The starting design is a 64-residue minibinder modelled against a Clostridia protein with an antitoxin SocA-like Panacea domain. Its N-terminal loop nestles among the target's aromatic and basic residues, a long helix runs across the surface, a short strand pairs with the target's backbone, and a second helix rests nearby. All structures and binding effects here are computed, and experiments might show something different.

Target sequence: MDKIKGMRLSDIVLLMLQANGGSLRGKTLAQKRAYFLNQFLQLGIPFVPHYYGPYSAELDYAIERCKALGFIEEKSMHFGVKKQGFEIRRYDYNLTPDGMEVVNNLLQRYPSECQKIIDVLQNISHTDKDDYMILSIAAKALHILQTEGRPMTEKEIINEARQFGWEISEQAIDNAAEVLVKLGLVKKDES

Starting binder: QSDEYPNVLTEEQKAYIKKQTAYVERKQKKMLARGPAGRKSLSGGSAWELTPELQALADAQALQ

Predicted starting complex, target first:
Amino acid sequence: MDKIKGMRLSDIVLLMLQANGGSLRGKTLAQKRAYFLNQFLQLGIPFVPHYYGPYSAELDYAIERCKALGFIEEKSMHFGVKKQGFEIRRYDYNLTPDGMEVVNNLLQRYPSECQKIIDVLQNISHTDKDDYMILSIAAKALHILQTEGRPMTEKEIINEARQFGWEISEQAIDNAAEVLVKLGLVKKDES
Amino acid sequence: QSDEYPNVLTEEQKAYIKKQTAYVERKQKKMLARGPAGRKSLSGGSAWELTPELQALADAQALQ
């Protein structure tokens, strides 16, 4: 399994913000983009099934490390309260001047590795258009294919998704197929 | 749009993740037992499959 040596997951977080113009709207979008980055570059980031799709606690810890070191700033955006009293929030991130300096140092020390990561992230971002919904469905489908390790029809994918509490409509799975094929992660069988 | 994940996981979310991780591990063992001679292609072009690179990654993850 290939891994980008010398760089930590916290460095990847900073590059995620850099690849997006120095900011990122939401930790969920960060999770989904990191999931696909991990598939492309085989970074060894652990992802586990969450009710909302594949999730990496290690990525969340890396974000908190960047915050604690003063490299990123988090702004909590409030949108209301759900029936059960849960607050509806989005956690937005911006590179600080110190964070920008770290990114510049990474680019100097690991120029080809950083450019490869930035290029992949920008390709993913063209697909999701700053909305995690399509990547979320694509990640769920890809997770199921990787877990089963065999060819699967869309109906089989939708049925298996229910094990994880993931309800995927037939239209959503078609859109996910287009994304996964365009990204070069999946192909369809033909006779 | 709002985030799906809180900054701190609840105990219920941790328990759910643990349960589903165990399920995934069981499925991965079944995948390894099937081996590369498992289902290949289907007539009619209706099945999705991983690229060879991602299939190798899935196999490697299952061995850990």

The first mutant is Y5F/L54Q. Binder Tyr5 sits among the target's Lys27, Thr28, Gln31, His50, Tyr52 and Tyr55 and hydrogen-bonds to Lys32, while Leu54, on the second helix, touches target Gln39, Leu142 and Leu185. The mutant is predicted to bind more tightly and becomes the parent sequence. Phe5 fills the same pocket without the Lys32 bond, and Gln54 hydrogen-bonds to target Gln39 and Gln146. The hydroxyl seems dispensable and the amide may suit its polar neighbours, but either mutation could be responsible.

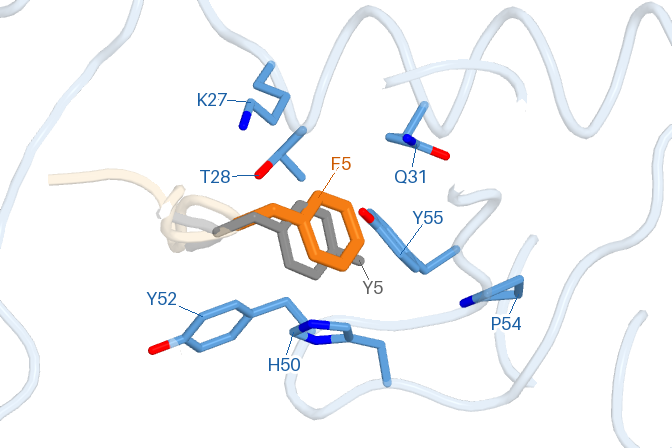
Y5F near target His50, Tyr52 and Tyr55, with the old side chain gray, the new one orange and target residues blue. Here and below, any dashes link polar atoms that lie close in one sampled model; some don't hold up in repeat predictions, and the text doesn't count them.

W48F alters the binder's strand, where tryptophan reaches target Ala141, Leu145, Ile157 and Ile173 and hydrogen-bonds to Glu154. Predicted binding tightens, and the mutation is kept. Phe48 preserves the backbone pairing with target Met152 and lies against Glu154, Ala177, Val181 and Lys188. The smaller ring may fit more comfortably, despite its shorter reach.

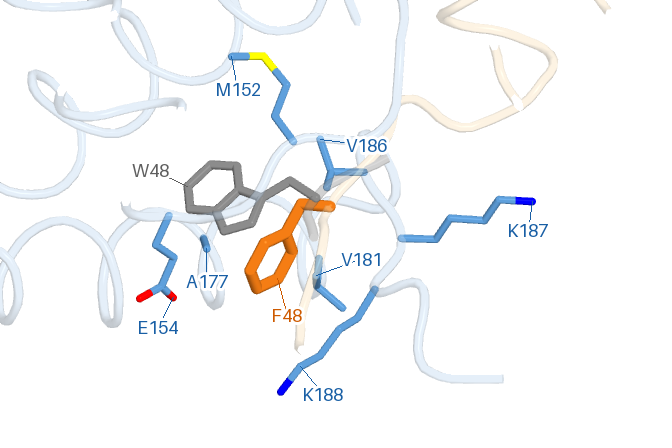
W48F beside target Met152, Glu154, Ala177 and Val181.

In D3E/Q20H, loop residue Asp3 starts against target Tyr52, and Gln20, on the long helix, against Pro49, Gln163 and Phe164. This pair is predicted to bind more tightly and joins the parent sequence. Glu3 gains a hydrogen bond to target Ser136 and a salt bridge to Lys140, while His20 keeps most of glutamine's contacts. The longer acid's reach is a plausible cause, though it is not tested alone.

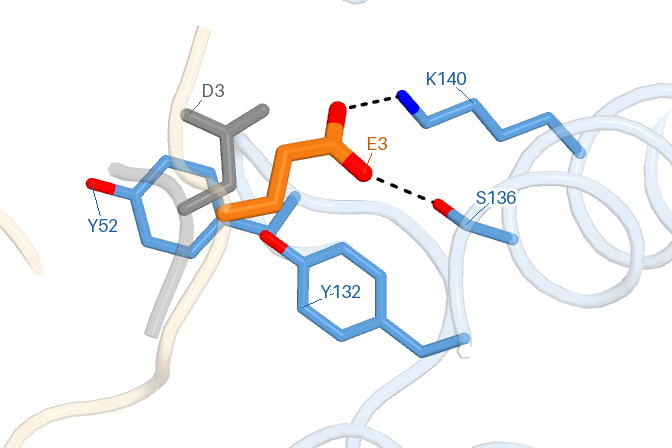
D3E with target Tyr52, Tyr132, Ser136 and Lys140.

I17M/Q28D changes the long helix, where Ile17 rests on target Val48 and His50 and Gln28 only grazes Thr147. The mutant is predicted to bind far more weakly and is dropped. It has no reliable modelled placement, so contacts cannot explain the loss.

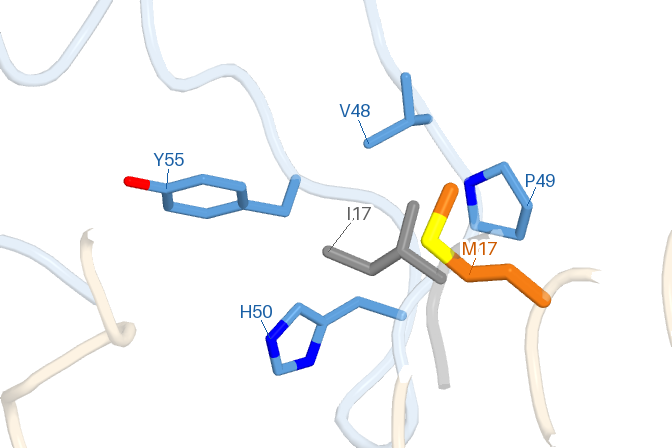
I17M near target Val48, Pro49, His50 and Tyr55.

F5E/S46N replaces the binder's ring beside target His50, Tyr52 and Tyr55, along with a loop serine that skims Thr153 and Glu154. Much weaker binding is predicted, and the parent sequence stands. Glu5 hardly engages the pocket, and Asn46 stays peripheral. Putting a charge in place of a well-enclosed ring is the likelier problem.

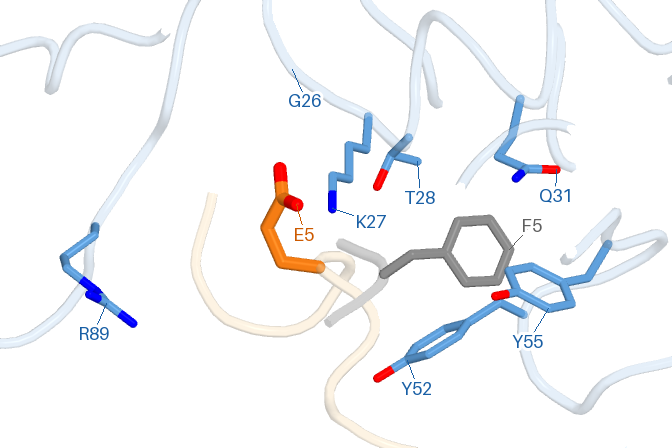
F5E among target Lys27, Thr28, Tyr52 and Tyr55.

N7S/R34A involves binder Asn7, which hydrogen-bonds to target Lys27 and touches Tyr91, and Arg34, which bonds from the long helix to the target's Glu148 backbone. Predicted binding weakens sharply, so neither is kept. Ser7 holds the Lys27 bond but leaves Tyr91, and Ala34 makes no lasting contact. Either loss could matter.

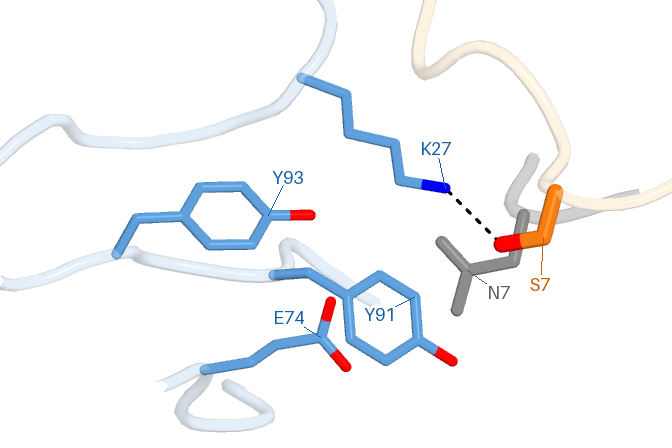
N7S beside target Lys27, Glu74 and Tyr91.

L9Y enlarges a binder loop residue that leans on target Tyr55. The mutant is predicted to bind more weakly, and leucine stays. Tyr9 adds contact with target Ala57, but binder Glu3 loses Tyr132 and Phe5 loses target Lys27, suggesting that the bulk displaces the loop.

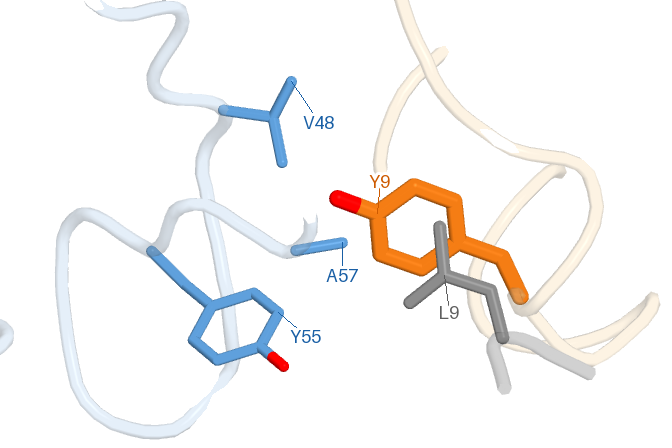
L9Y near target Val48, Tyr55 and Ala57, with the old binder laid onto the new pose.

F5A/E49N changes the binder's pocket phenylalanine and strand residue Glu49, which touches target Pro151 and Lys187. This combination is predicted to bind far more weakly and is set aside. Asn49 maintains the strand pairing, but Ala5 leaves the pocket nearly empty, and binder Glu3 loses its links to Ser136 and Lys140. The ring probably anchors the surrounding loop, although Asn49 may share the blame.

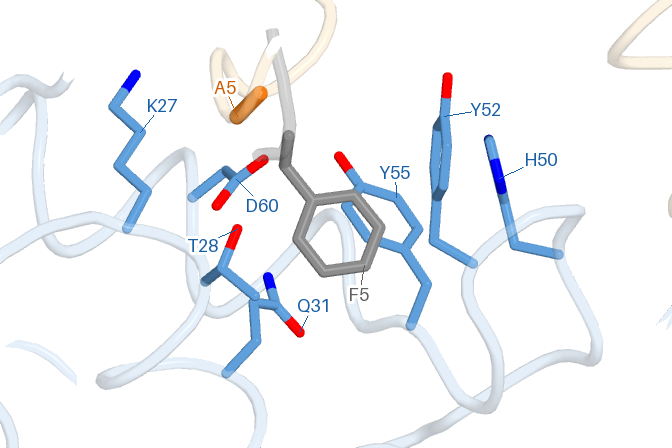
F5A among target Lys27, His50, Tyr52 and Tyr55.

E4Q neutralizes a binder loop residue that hydrogen-bonds to target Thr28 and lies against Arg89 and Arg90. Predicted binding is essentially unchanged, and the parent sequence keeps Glu4. Gln4 still meets both arginines and bonds to target Tyr132 instead, so the charge appears unnecessary.

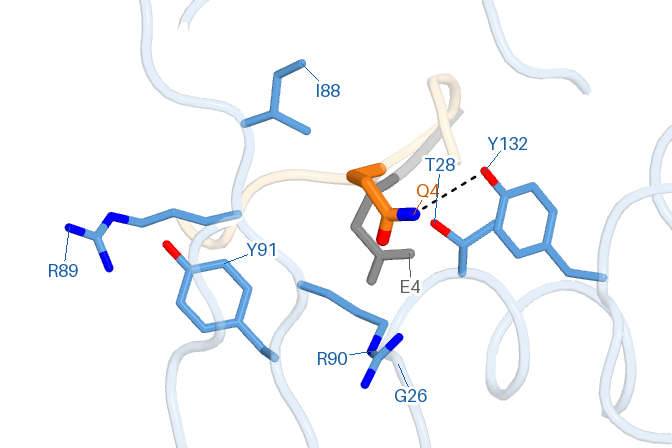
E4Q with target Thr28, Arg89, Arg90 and Tyr132.

In Y23F/E49D, helix residue Tyr23 initially hydrogen-bonds to target Glu160 and touches Gln163 and Phe164, while Glu49 pairs with the backbone of target Lys187. The prediction is for much weaker binding, and both mutations are discarded. Phe23 loses the Glu160 bond. Asp49 gains a salt bridge to Lys187 but sits near the target's acidic Asp189. The missing hydroxyl, the shorter acid or both may be at fault.

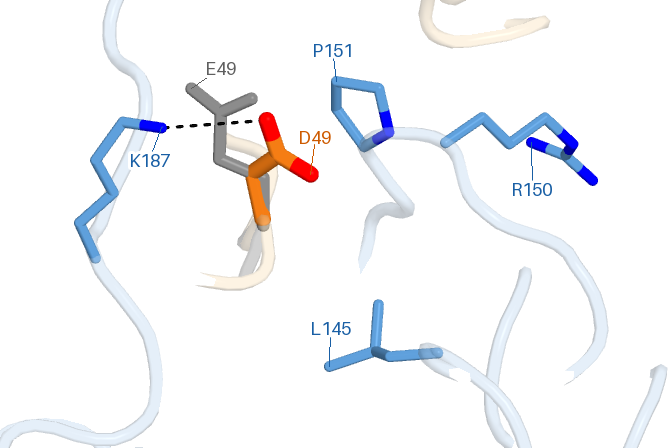
E49D beside target Arg150, Pro151 and Lys187.

L9I/Y16E alters the binder leucine on target Tyr55 and helix residue Tyr16, which covers target His50 and Tyr51 and bonds to the Phe164 backbone. The mutant is predicted to bind far more weakly and is not retained. Ile9 slips off Tyr55, and Glu16 finds no stable partner. Lost packing against this aromatic surface is the likely cost.

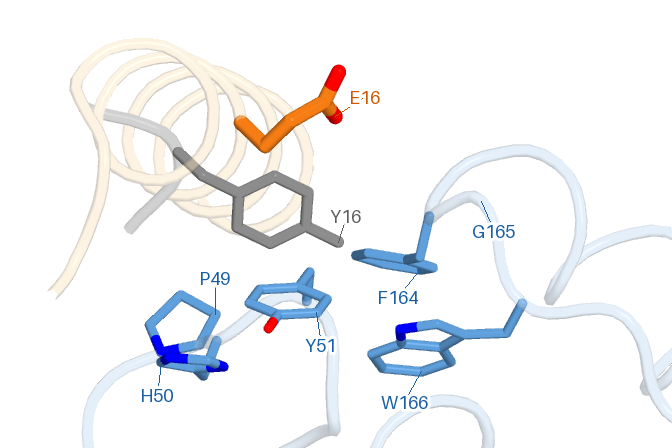
Y16E near target His50, Tyr51 and Phe164.

E3Y/Y16F replaces the binder glutamate that reaches target Ser136 and Lys140 and removes the hydroxyl from the ring on His50 and Tyr51. Predicted binding is far weaker, leaving the parent sequence in place. No trustworthy bound arrangement emerges, so blaming the loss of the Lys140 salt bridge is only a chemical inference.

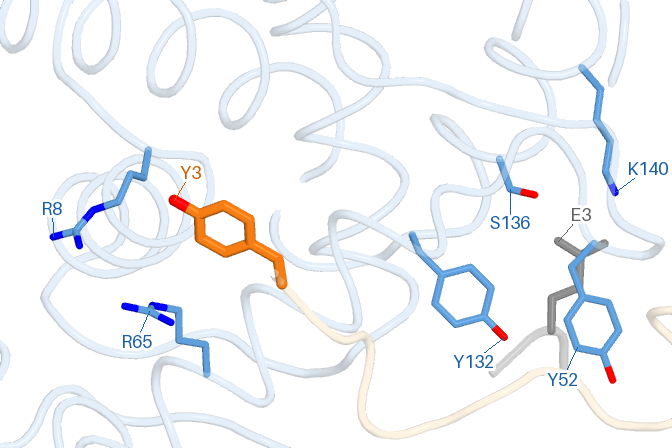
E3Y near target Tyr132, Ser136 and Lys140, with the mutant laid onto the earlier design's pose.

N7D/F48Y changes binder Asn7, next to target Lys27 and Tyr91, and Phe48, against target Ala177 and Val181. The pair is predicted to bind much more weakly and is dropped. Asp7 forms a salt bridge with target Lys27 but approaches Glu64, while Tyr48 keeps its packing and hydrogen-bonds to Glu154. Charge repulsion or the cost of burying a hydroxyl may outweigh the new bonds.

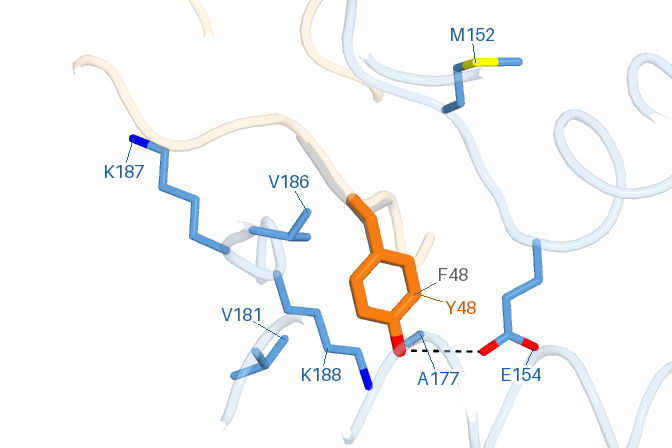
F48Y beside target Glu154, Ala177, Val181 and Lys188.

Q13E/Y16F/L57Y spans both binder helices. Gln13 brushes target His50, Tyr16 lies on His50 and Tyr51, and Leu57 touches Gln42. This mutant is predicted to bind more tightly and becomes the parent sequence. Glu13 hydrogen-bonds to His50, Phe16 trades its hydrogen bond for packing against target Pro49 and Phe164, and Tyr57 bonds to target Asn38 and the Gly44 backbone. Any of these could help. Since Phe16 is tolerated here, E3Y looks the likelier culprit in E3Y/Y16F.

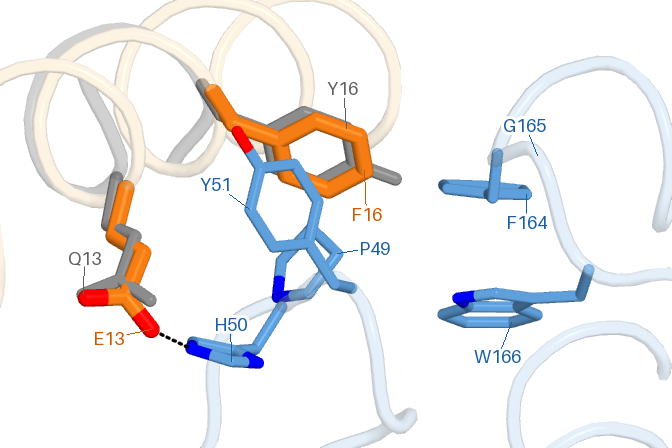
Y16F and Q13E with target Pro49, His50, Tyr51 and Phe164.

F16W/Y23F enlarges the binder ring lying on target Pro49, His50, Tyr51 and Phe164, and removes the hydroxyl bonded to Glu160. Weaker binding is predicted, so neither mutation is adopted. Trp16 contacts target Trp166 in place of Phe164, Phe23 retains only Phe164, and binder His20 switches backbone partners. The larger ring may shift the helix, and the Glu160 bond is again lost, but the effects cannot be separated.

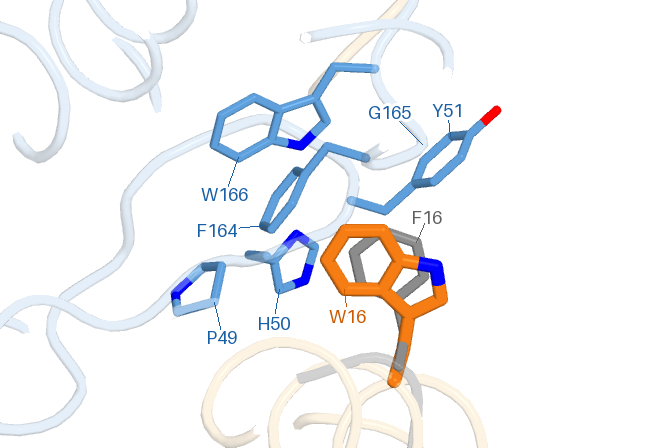
F16W near target His50, Tyr51, Phe164 and Trp166.

The best design overall carries D3E/Y5F/Q13E/Y16F/Q20H/W48F/L54Q/L57Y. It is predicted to bind far more tightly than the start, with a confidently modelled interface.

Final binder: QSEEFPNVLTEEEKAFIKKHTAYVERKQKKMLARGPAGRKSLSGGSAFELTPEQQAYADAQALQ

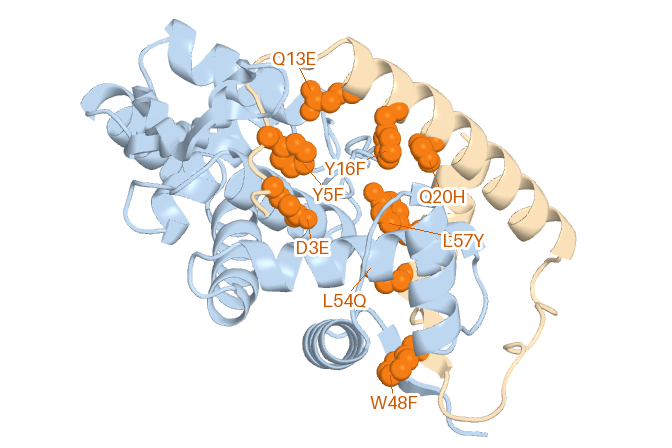
The final complex, with the target pale blue, the binder pale orange and side chains that differ from the start as orange spheres.

In the binder's N-terminal loop, the predictions favor phenylalanine at position 5 to fill the aromatic pocket, glutamate at 3 to reach target Ser136 and Lys140, asparagine at 7 and leucine at 9. Position 4 accepts either glutamate or glutamine. Along the long helix, they favor Glu13, Phe16 and Ile17 around target His50, His20 against Phe164, and Tyr23 with its hydroxyl on Glu160, with Arg34 best left in place. The strand does best with its backbone pairing intact, Phe48 against the target's Ala177 and Val181, and Glu49 beside it. On the second helix, hydrogen-bonding side chains at 54 and 57 suit the polar patch around target Asn38 and Gln39.

The predictions argue against small or charged replacements for Phe5, an acid or tryptophan at 16, tyrosine at 3 or 9, larger rings at 48, and aspartate at 7 or 49, where a new salt bridge comes with a nearby target acid. Only positions 4, 9 and 48 are mutated alone, so the other preferences remain inferences from combined mutations.